The target is a Bacillaceae protein from the LprI family of lysozyme inhibitors, or possibly one domain of it. The binder is a 125-residue nanobody.

Target sequence: MKEKYVKKINETKSEVEKLEATDSSTYALKKVEDDRWEIWDKLLNEIYGALKEQLSAEEMDQLKEEQRNWIKNRDERALEASLKYKGGTQEHLEYSAVSANITEERCYELVEDYMK

Starting nanobody: EVQLVESGGGLVQPGGSLRLSCAASGFTFSTSTLAWFRQAPGKEREGVSGIIIALDYTYYADSVKGRFTISSDNAKNTVYLQMNSLRPEDTAVYYCARSRGQLHVSLLSGFYDYWGKGTLVTVSS

Predicted structure:
């Protein structure tokens, strides 16, 4: 199972690296970062779902609480980073970029720490 | 085919309570994130509360903490907003929205891709 998801993470990283902005505008960059964010969010949810089917009830209770705390921390960090650009598309862009990076890292962490 | 249908709005006196419902269809409810937004006349739409359903992770705007409670019922594919201690400034059209992220709740409307038509809440004596 772990080997399957290590492969999926690597494939996802390759797909994300192919995303290209149509131009250099903040709008086009926001679109790329939104897409990257959604891709990593989707994979994280898939990994969590796979773990839910395989871990014991006690292990899943622990993971659920860790995920709740991780989400709070991720969202606070993304918000903090975005405040430099308050009031525009650049605020949203920065939020998405930071959130995407943190979410990618979590995919690796869950596979490494919980999958066998 | 994604649909979000709000209900439960109405006229209520200050200090009163209402419960809003958002019936969801056309997507997998249990792995989704849903939120409530509101828009008062002449004002910008603002986030109220959200829930990551798989984690039972709830989030609230400061203005409603302690007064409003968001919850979900997976069997009915429905999210609720229990609104207590209502004030005139809570008067607005309330919208249910679905996050583009399955594990992401935010008060920023740009992160939501599907919206209901809204239900009107009026708090007036």
């Amino acid at each position: 199972m772990k080997e399957k998801y290590v492969k999926k993470i690597n494939e996802t990283k390759s797909e994300v690296e192919k995303l290209e902005a149509t131009d250099s505008s903040t709008y086009a960059l926001k679109k790329v970062e939104d897409d990257r964010w959604e891709i990593w969010d989707k994979l994280l949810n898939e990994i969590y779902g796979a773990l839910k089917e395989q871990l014991s009830a006690e292990e899943m209770d622990q993971l659920k609480e860790e995920q709740r705390n991780w989400i709070k921390n991720r969202d606070e960090r993304a918000l903090e980073a975005s405040l430099k650009y308050k009031g525009g598309t650049q605020e949203h862009l920065e939020y998405s970029a930071v959130s995407a990076n943190i979410t990618e890292e979590r995919c690796y962490e869950l596979v490494e720490d919980y999958m066998k | 085919e994604v649909q979000l249908v709000e209900s439960g709005g109405g006229l209520v006196q200050p200090g009163g309570s209402l419960r809003l419902s958002c019936a969801a269809s056309g997507f997998t409810f249990s792995t989704s994130t849903l939120a409530w937004f509101r828009q008062a006349p002449g004002k910008e739409r603002e986030g109220v509360s959200g829930i990551i359903i798989a984690l039972d992770y709830t989030y609230y705007a400061d203005s409603v903490k302690g007064r409003f409670t968001i919850s979900s019922d997976n069997a009915k594919n429905t999210v609720y907003l229990q609104m207590n201690s209502l004030r005139p400034e809570d008067t607005a059209v309330y919208y249910c929205a679905r996050s583009r992220g399955q594990l992401h709740v935010s008060l920023l409307s740009g992160f939501y891709d599907y919206w209901g038509k809204g239900t009107l809440v009026t708090v007036s004596s």

The site is helical and mixes charged residues, such as the target's D34, E38, D41 and R68, with the rings of W37, Y48 and Y95. The nanobody met it with its CDR2 and CDR3 loops. Numbering runs sequentially along each chain rather than following an antibody scheme, and mutations always refer to the binder. All structures and binding outcomes here were computed, not measured.

Trial 1 made I53T/H104S. In CDR2, I53 had no consistent contact, while H104 in CDR3 lay against the target's W37 and Y95 and hydrogen-bonded to the latter. Following these mutations, the nanobody was predicted to bind more tightly, and it became the best design so far. T53 stayed out of contact and S104 kept only W37, so the contacts do not explain the gain.

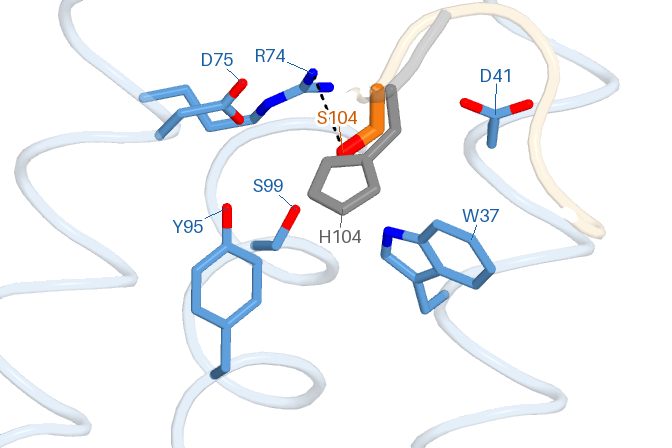
H104S near the target's W37 and Y95, with the old side chain in gray, the new one in orange and target residues in blue. These views use one predicted model apiece and draw its polar contacts as dashes; the discussion ignores those that don't recur across predictions.

Trial 2 tried G101V/F111Y in CDR3. G101 only grazed the target's W37 and D41, whereas F111 nestled among W37, H92, Y95 and S96. The variant was expected to bind about as well as the best design so far, and was not kept. V101 settled against W37 and D41, and Y111 held W37 and hydrogen-bonded to S96. The binder's L108 lost the target's Y95, so gains and losses may have cancelled.

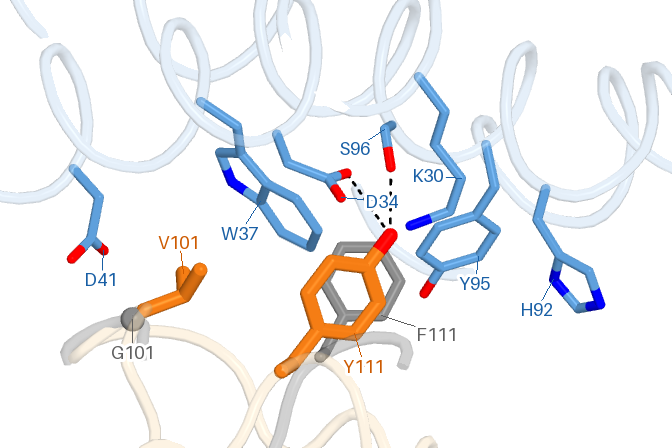
F111Y and G101V with the target's W37, D41, H92, Y95 and S96.

Trial 3 paired A54L, at a CDR2 alanine that brushed the target's K64, with F111L in that same aromatic cluster. Predicted binding was severely impaired. L54 reached the target's N45 and Y48, but L111 retained only Y95. Leucine probably could not replace the broad face of a ring, though A54L may have contributed.

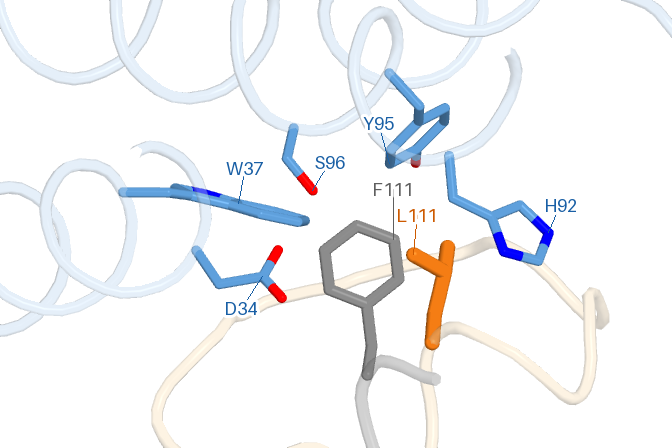
F111L beside the target's W37, H92, Y95 and S96.

Trial 4 combined L55R/G101M/F111T. Besides positions 101 and 111, this changed a CDR2 leucine that rested against the target's Y48 and Q67 and made a backbone hydrogen bond to R68. Against the best design so far, the prediction was much weaker, with no reliable bound structure. Placing arginine near the target's K64 and R68 could have hurt, as could losing the ring at 111.

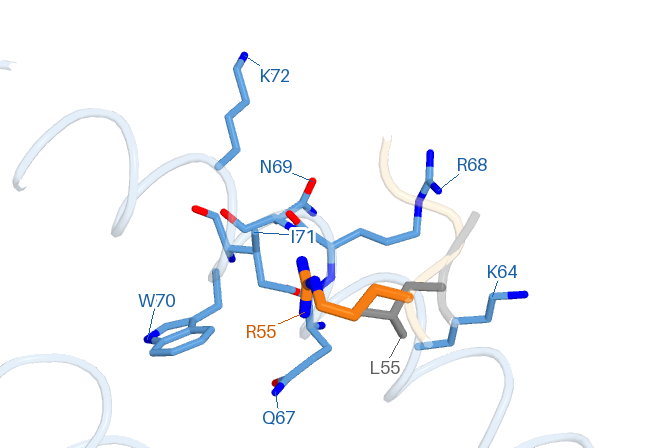
L55R laid onto the earlier design's pose, near the target's K64, Q67 and R68.

Trial 5 introduced Y57E/S99L/F111N. The binder's Y57 lay across the target's R68, I71 and K72, while its S99 skimmed W37, the neighbor of F111. The set was predicted to be highly detrimental, and the nanobody could not be placed with confidence. Glutamate might seem a match for arginine and lysine, but swapping two rings for polar groups probably sacrificed too much nonpolar surface.

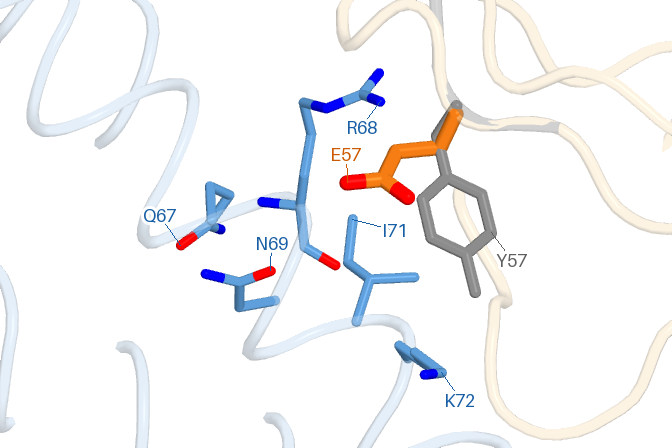
Y57E overlaid on the earlier pose, beside the target's R68, I71 and K72.

Trial 6 made L55I/G110E, changing the leucine beside the target's Y48 and Q67 and a CDR3 glycine at the edge of its H92. The resulting nanobody was predicted to bind far less tightly, and no dependable pose emerged. Isoleucine branches closer to the backbone than leucine, which might have disturbed the loop, but the pair was not separated.

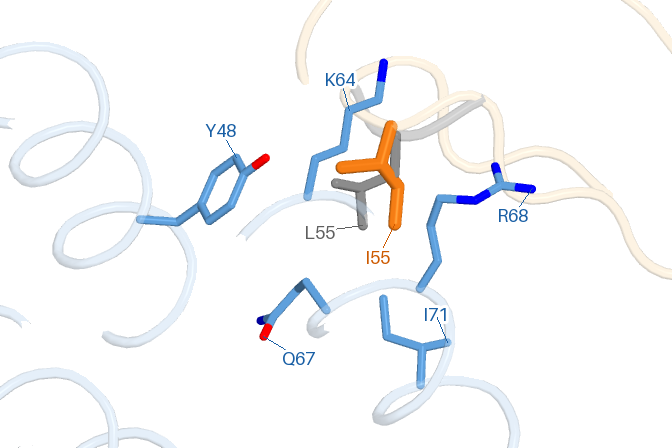
L55I set onto the earlier pose, with the target's Y48, Q67 and R68.

Trial 7 tested L55E/Y59F/G110A. Of the old residues, L55 had the substantial contacts, while Y59 in CDR2 and G110 only brushed the target's L79 and H92, respectively. This variant was expected to bind much less tightly, and its placement was uncertain. A charge where leucine had covered the target's Y48 is a plausible cause.

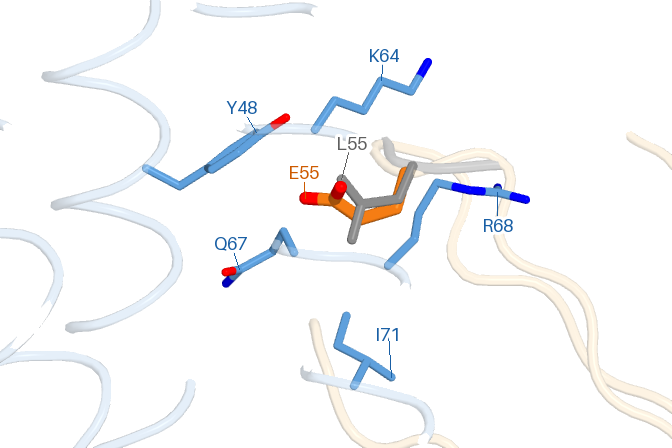
L55E superimposed on the earlier pose, near the target's Y48, K64 and R68.

Trial 8 brought in Y59V/L103Y/S104M. Y59 was peripheral and S104 touched the target's W37. L103, in CDR3, sat against L44 and N45, with backbone hydrogen bonds to D41 and R74. Predicted binding was essentially unchanged, and the mutations were left behind.

Y103 kept those backbone bonds, reached the target's I71 and hydrogen-bonded to N45, while M104 touched W37 and Y95. The binder's Y57 gained a bond to the target's K72 backbone, but V59 had no stable partner and L55 lost Y48. A larger residue at 103 seemed to fit without a net benefit.

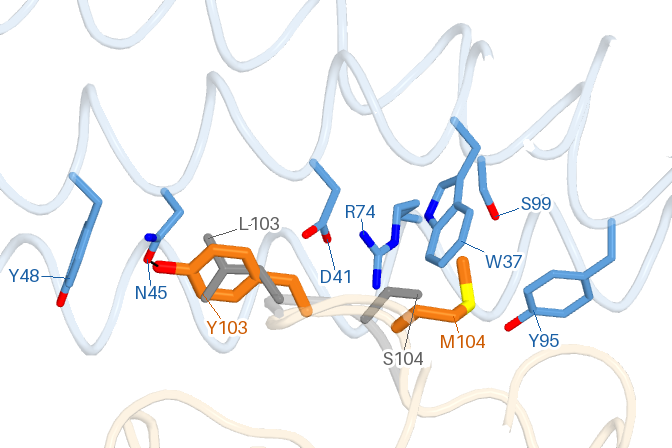
L103Y and S104M among the target's W37, D41, N45, R74 and Y95.

Trial 9 made L55G/G101A/G110R, changing the leucine next to the target's Y48 and both lightly contacting CDR3 glycines. The modelled binding was far weaker, with no trustworthy arrangement of the pair. Glycine leaves nothing to cover Y48. Every replacement of L55 had fared badly, suggesting that its shape mattered, although each came with other mutations.

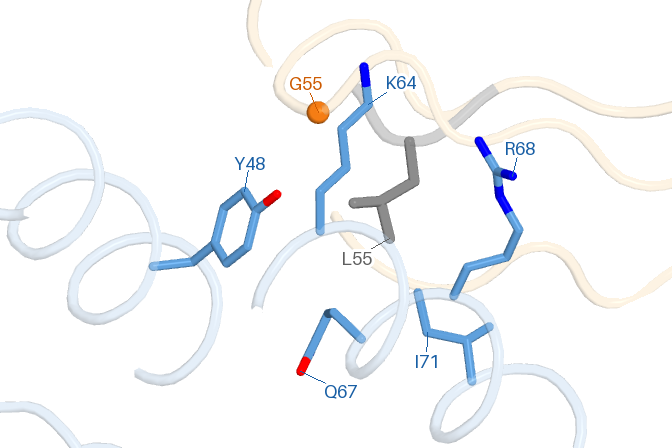
L55G near the target's Y48, Q67 and R68.

Trial 10 tried G101S/F111I, at the glycine near the target's W37 and D41 and the ring among W37, H92, Y95 and S96. The pair was predicted to be very harmful to binding. S101 touched W37 and hydrogen-bonded to D41, but I111 kept only W37. In CDR2, L55 gained the target's K64 while D56 lost its backbone bond to R68. As with leucine, a nonpolar side chain without a ring appeared insufficient at 111.

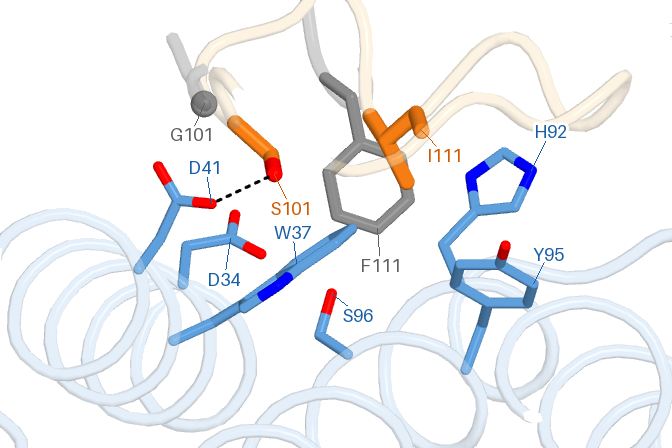
F111I and G101S with the target's W37, D41, H92 and Y95.

Trial 11 combined A54R/S106T/F111Y. A54 had been at the fringe of the target's K64, S106 in CDR3 leaned on Y95, and F111 occupied its aromatic cluster. With these mutations the nanobody was predicted to bind more tightly, and all were carried forward.

R54 lay against the target's Y48 and hydrogen-bonded to both the side chain and backbone of N45. T106 only grazed Y95 and Y111 rested on W37, while the binder's L108 picked up H92. Arginine, with its long stem and several hydrogen-bond donors, is the likeliest source of the gain, though it was not tested alone.

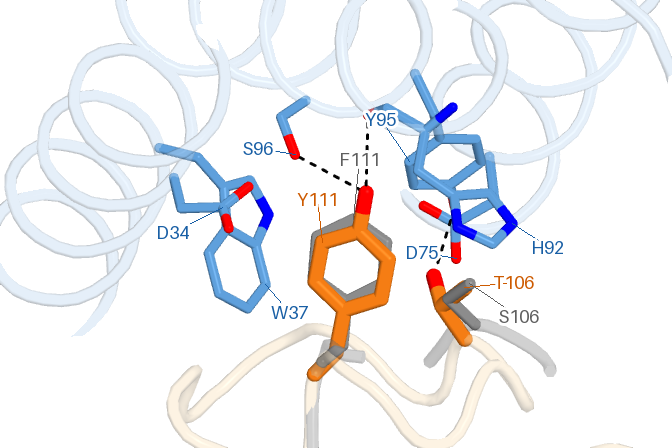
F111Y and S106T near the target's W37, H92 and Y95.

Trial 12 rewrote a stretch of CDR3 with R100D/G101F/Q102L. R100 touched the target's D34 and formed salt bridges with D35 and E38, G101 skimmed D41, and Q102 hydrogen-bonded to N45 and, through its backbone, D41. The variant was expected to bind far less tightly, and had no credible pose. Aspartate would likely be repelled by this acidic patch, and leucine cannot make glutamine's side-chain bonds.

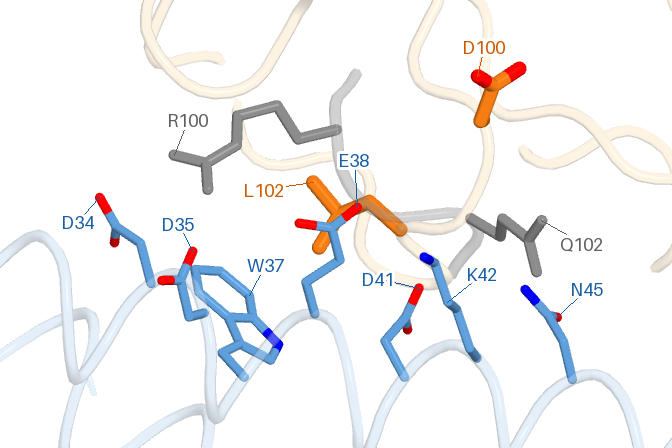
Q102L and R100D facing the target's D34, D35, E38, D41 and N45.

Trial 13 made I52W/R54I/L103N. In CDR2, I52 touched the target's I71 and R54 engaged N45 and Y48, while L103 sat against L44 and N45. Computed binding was badly impaired, and the complex could not be modelled reliably. Crowding by tryptophan, loss of arginine's bonds or a polar group beside L44 could each be responsible.

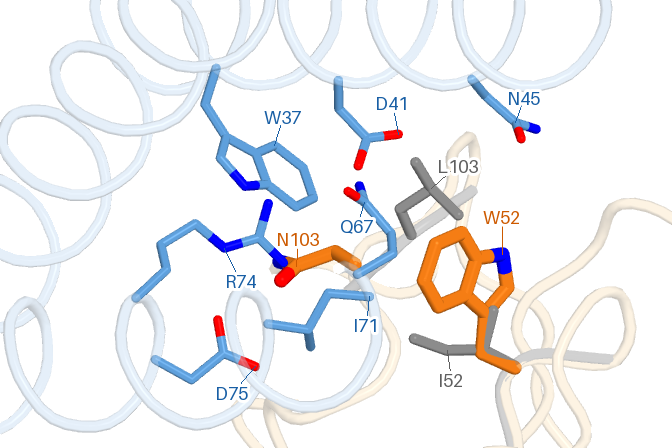
L103N and I52W laid onto the earlier pose, near the target's D41, N45, I71 and R74.

Trial 14 tested S104L/T106S, where S104 contacted the target's W37 and T106 lightly touched Y95. The prediction was weaker than for the best design so far. L104 kept W37, but S106 had no lasting contact and the binder's I52 lost I71. New contacts, from the binder's V105 to D75 and from Y111 to K30 and D34, apparently did not compensate.

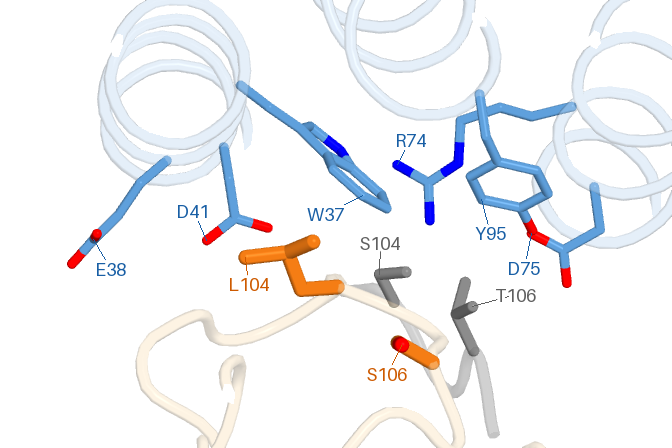
S104L and T106S beside the target's W37, D75 and Y95.

Trial 15 paired R54K, at the arginine bonded to the target's N45, with T106S near its Y95. These were predicted to be strongly detrimental, leaving no convincing bound structure. T106S had retained a pose in the previous trial, so suspicion falls on R54K. Lysine keeps the charge but lacks arginine's flat, multi-donor tip.

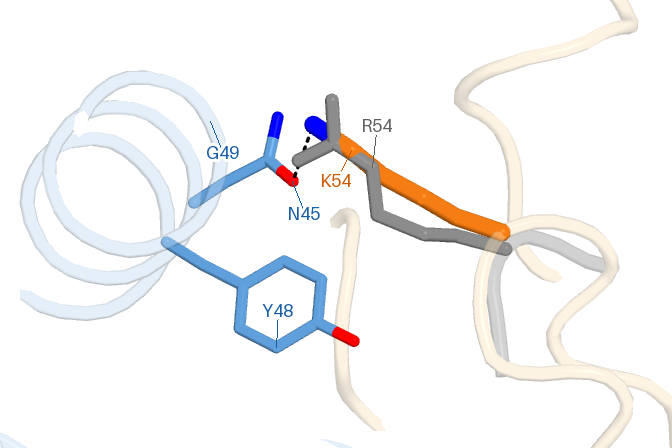
R54K with the target's N45, Y48 and G49.

Trial 16 introduced Y57L/G101V/G110E. Y57 spanned the target's R68, I71 and K72, G101 grazed D41, and G110 had no regular partner. The mutated nanobody was predicted to bind more tightly and became the best design so far.

L57 kept R68 and I71, and V101 filled in against W37 and D41. E110 formed a salt bridge with K30 and both touched and hydrogen-bonded to H92. The binder's T31 backbone, in CDR1, also gained a bond to the target's N45, and S104 one to D75. The new charge pair plausibly helped, though credit belongs to the set. Its tolerance here points to L55I as the trouble in trial 6, albeit on a different background.

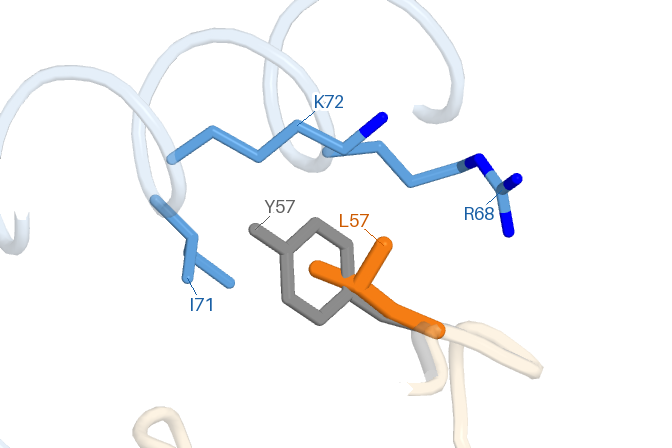
Y57L beside the target's R68, I71 and K72.

Trial 17 made R100Y/Q102Y/E110L. R100 paired with the target's D34, D35 and E38, Q102 bonded to D41 and N45, and E110 engaged K30 and H92. The variant was expected to bind much less tightly. The pose shifted, leaving Y100 and L110 by the target's R68 and Y102 just reaching D75, while the binder's T31 lost N45 and T106 lost Y95. Those polar interactions had probably helped orient the nanobody.

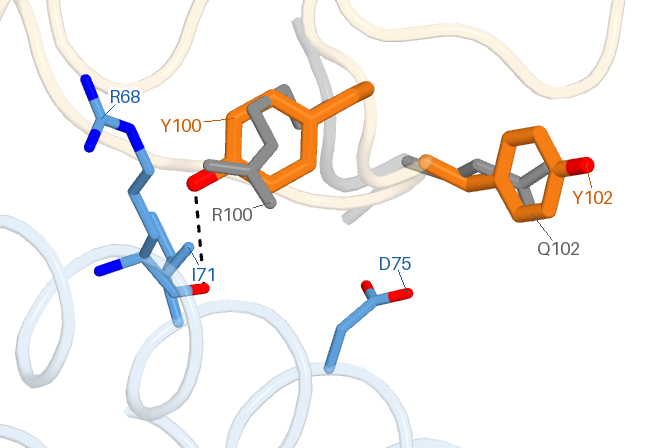
Q102Y and R100Y, with the old binder laid onto the new pose, near the target's R68, I71 and D75.

The overall best design came from trial 16 and carried I53T/A54R/Y57L/G101V/H104S/S106T/G110E/F111Y. Its interface was modelled with confidence, and its predicted binding was far better than the starting nanobody's.

Final nanobody: EVQLVESGGGLVQPGGSLRLSCAASGFTFSTSTLAWFRQAPGKEREGVSGIITRLDLTYYADSVKGRFTISSDNAKNTVYLQMNSLRPEDTAVYYCARSRVQLSVTLLSEYYDYWGKGTLVTVSS

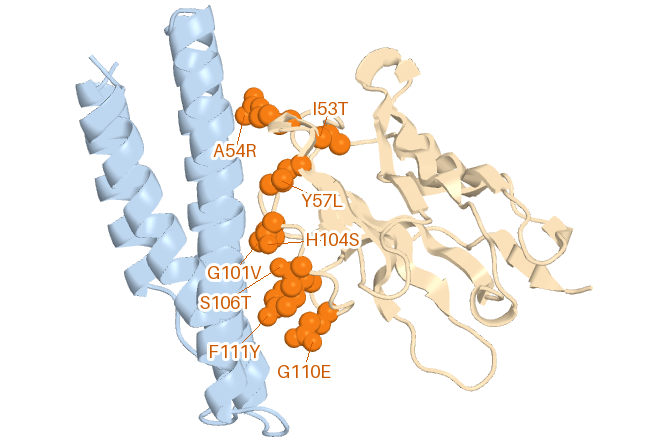
The final complex, with the target in pale blue, the binder in pale orange and side chains that differ from the start as orange spheres.

For this target, the predictions favor matched charges around a nonpolar center. In CDR3, that means arginine at 100 for the target's D34, D35 and E38, glutamate at 110 for K30 and H92, and glutamine at 102 for N45. Position 111 wants an aromatic ring against W37, with valine fitting at 101 and leucine or tyrosine at 103, whose backbone bonds to D41 and R74. In CDR2, they favor arginine at 54 for the target's N45 and Y48, leucine at 55 for Y48 and Q67, and nonpolar contact with I71 from 52 and 57.

The changes to avoid are removing the ring at 111, replacing L55, stripping the polar groups from 100 and 102, and treating lysine as a stand-in for arginine at 54. Since every trial changed several residues, these preferences remain inferences from combinations.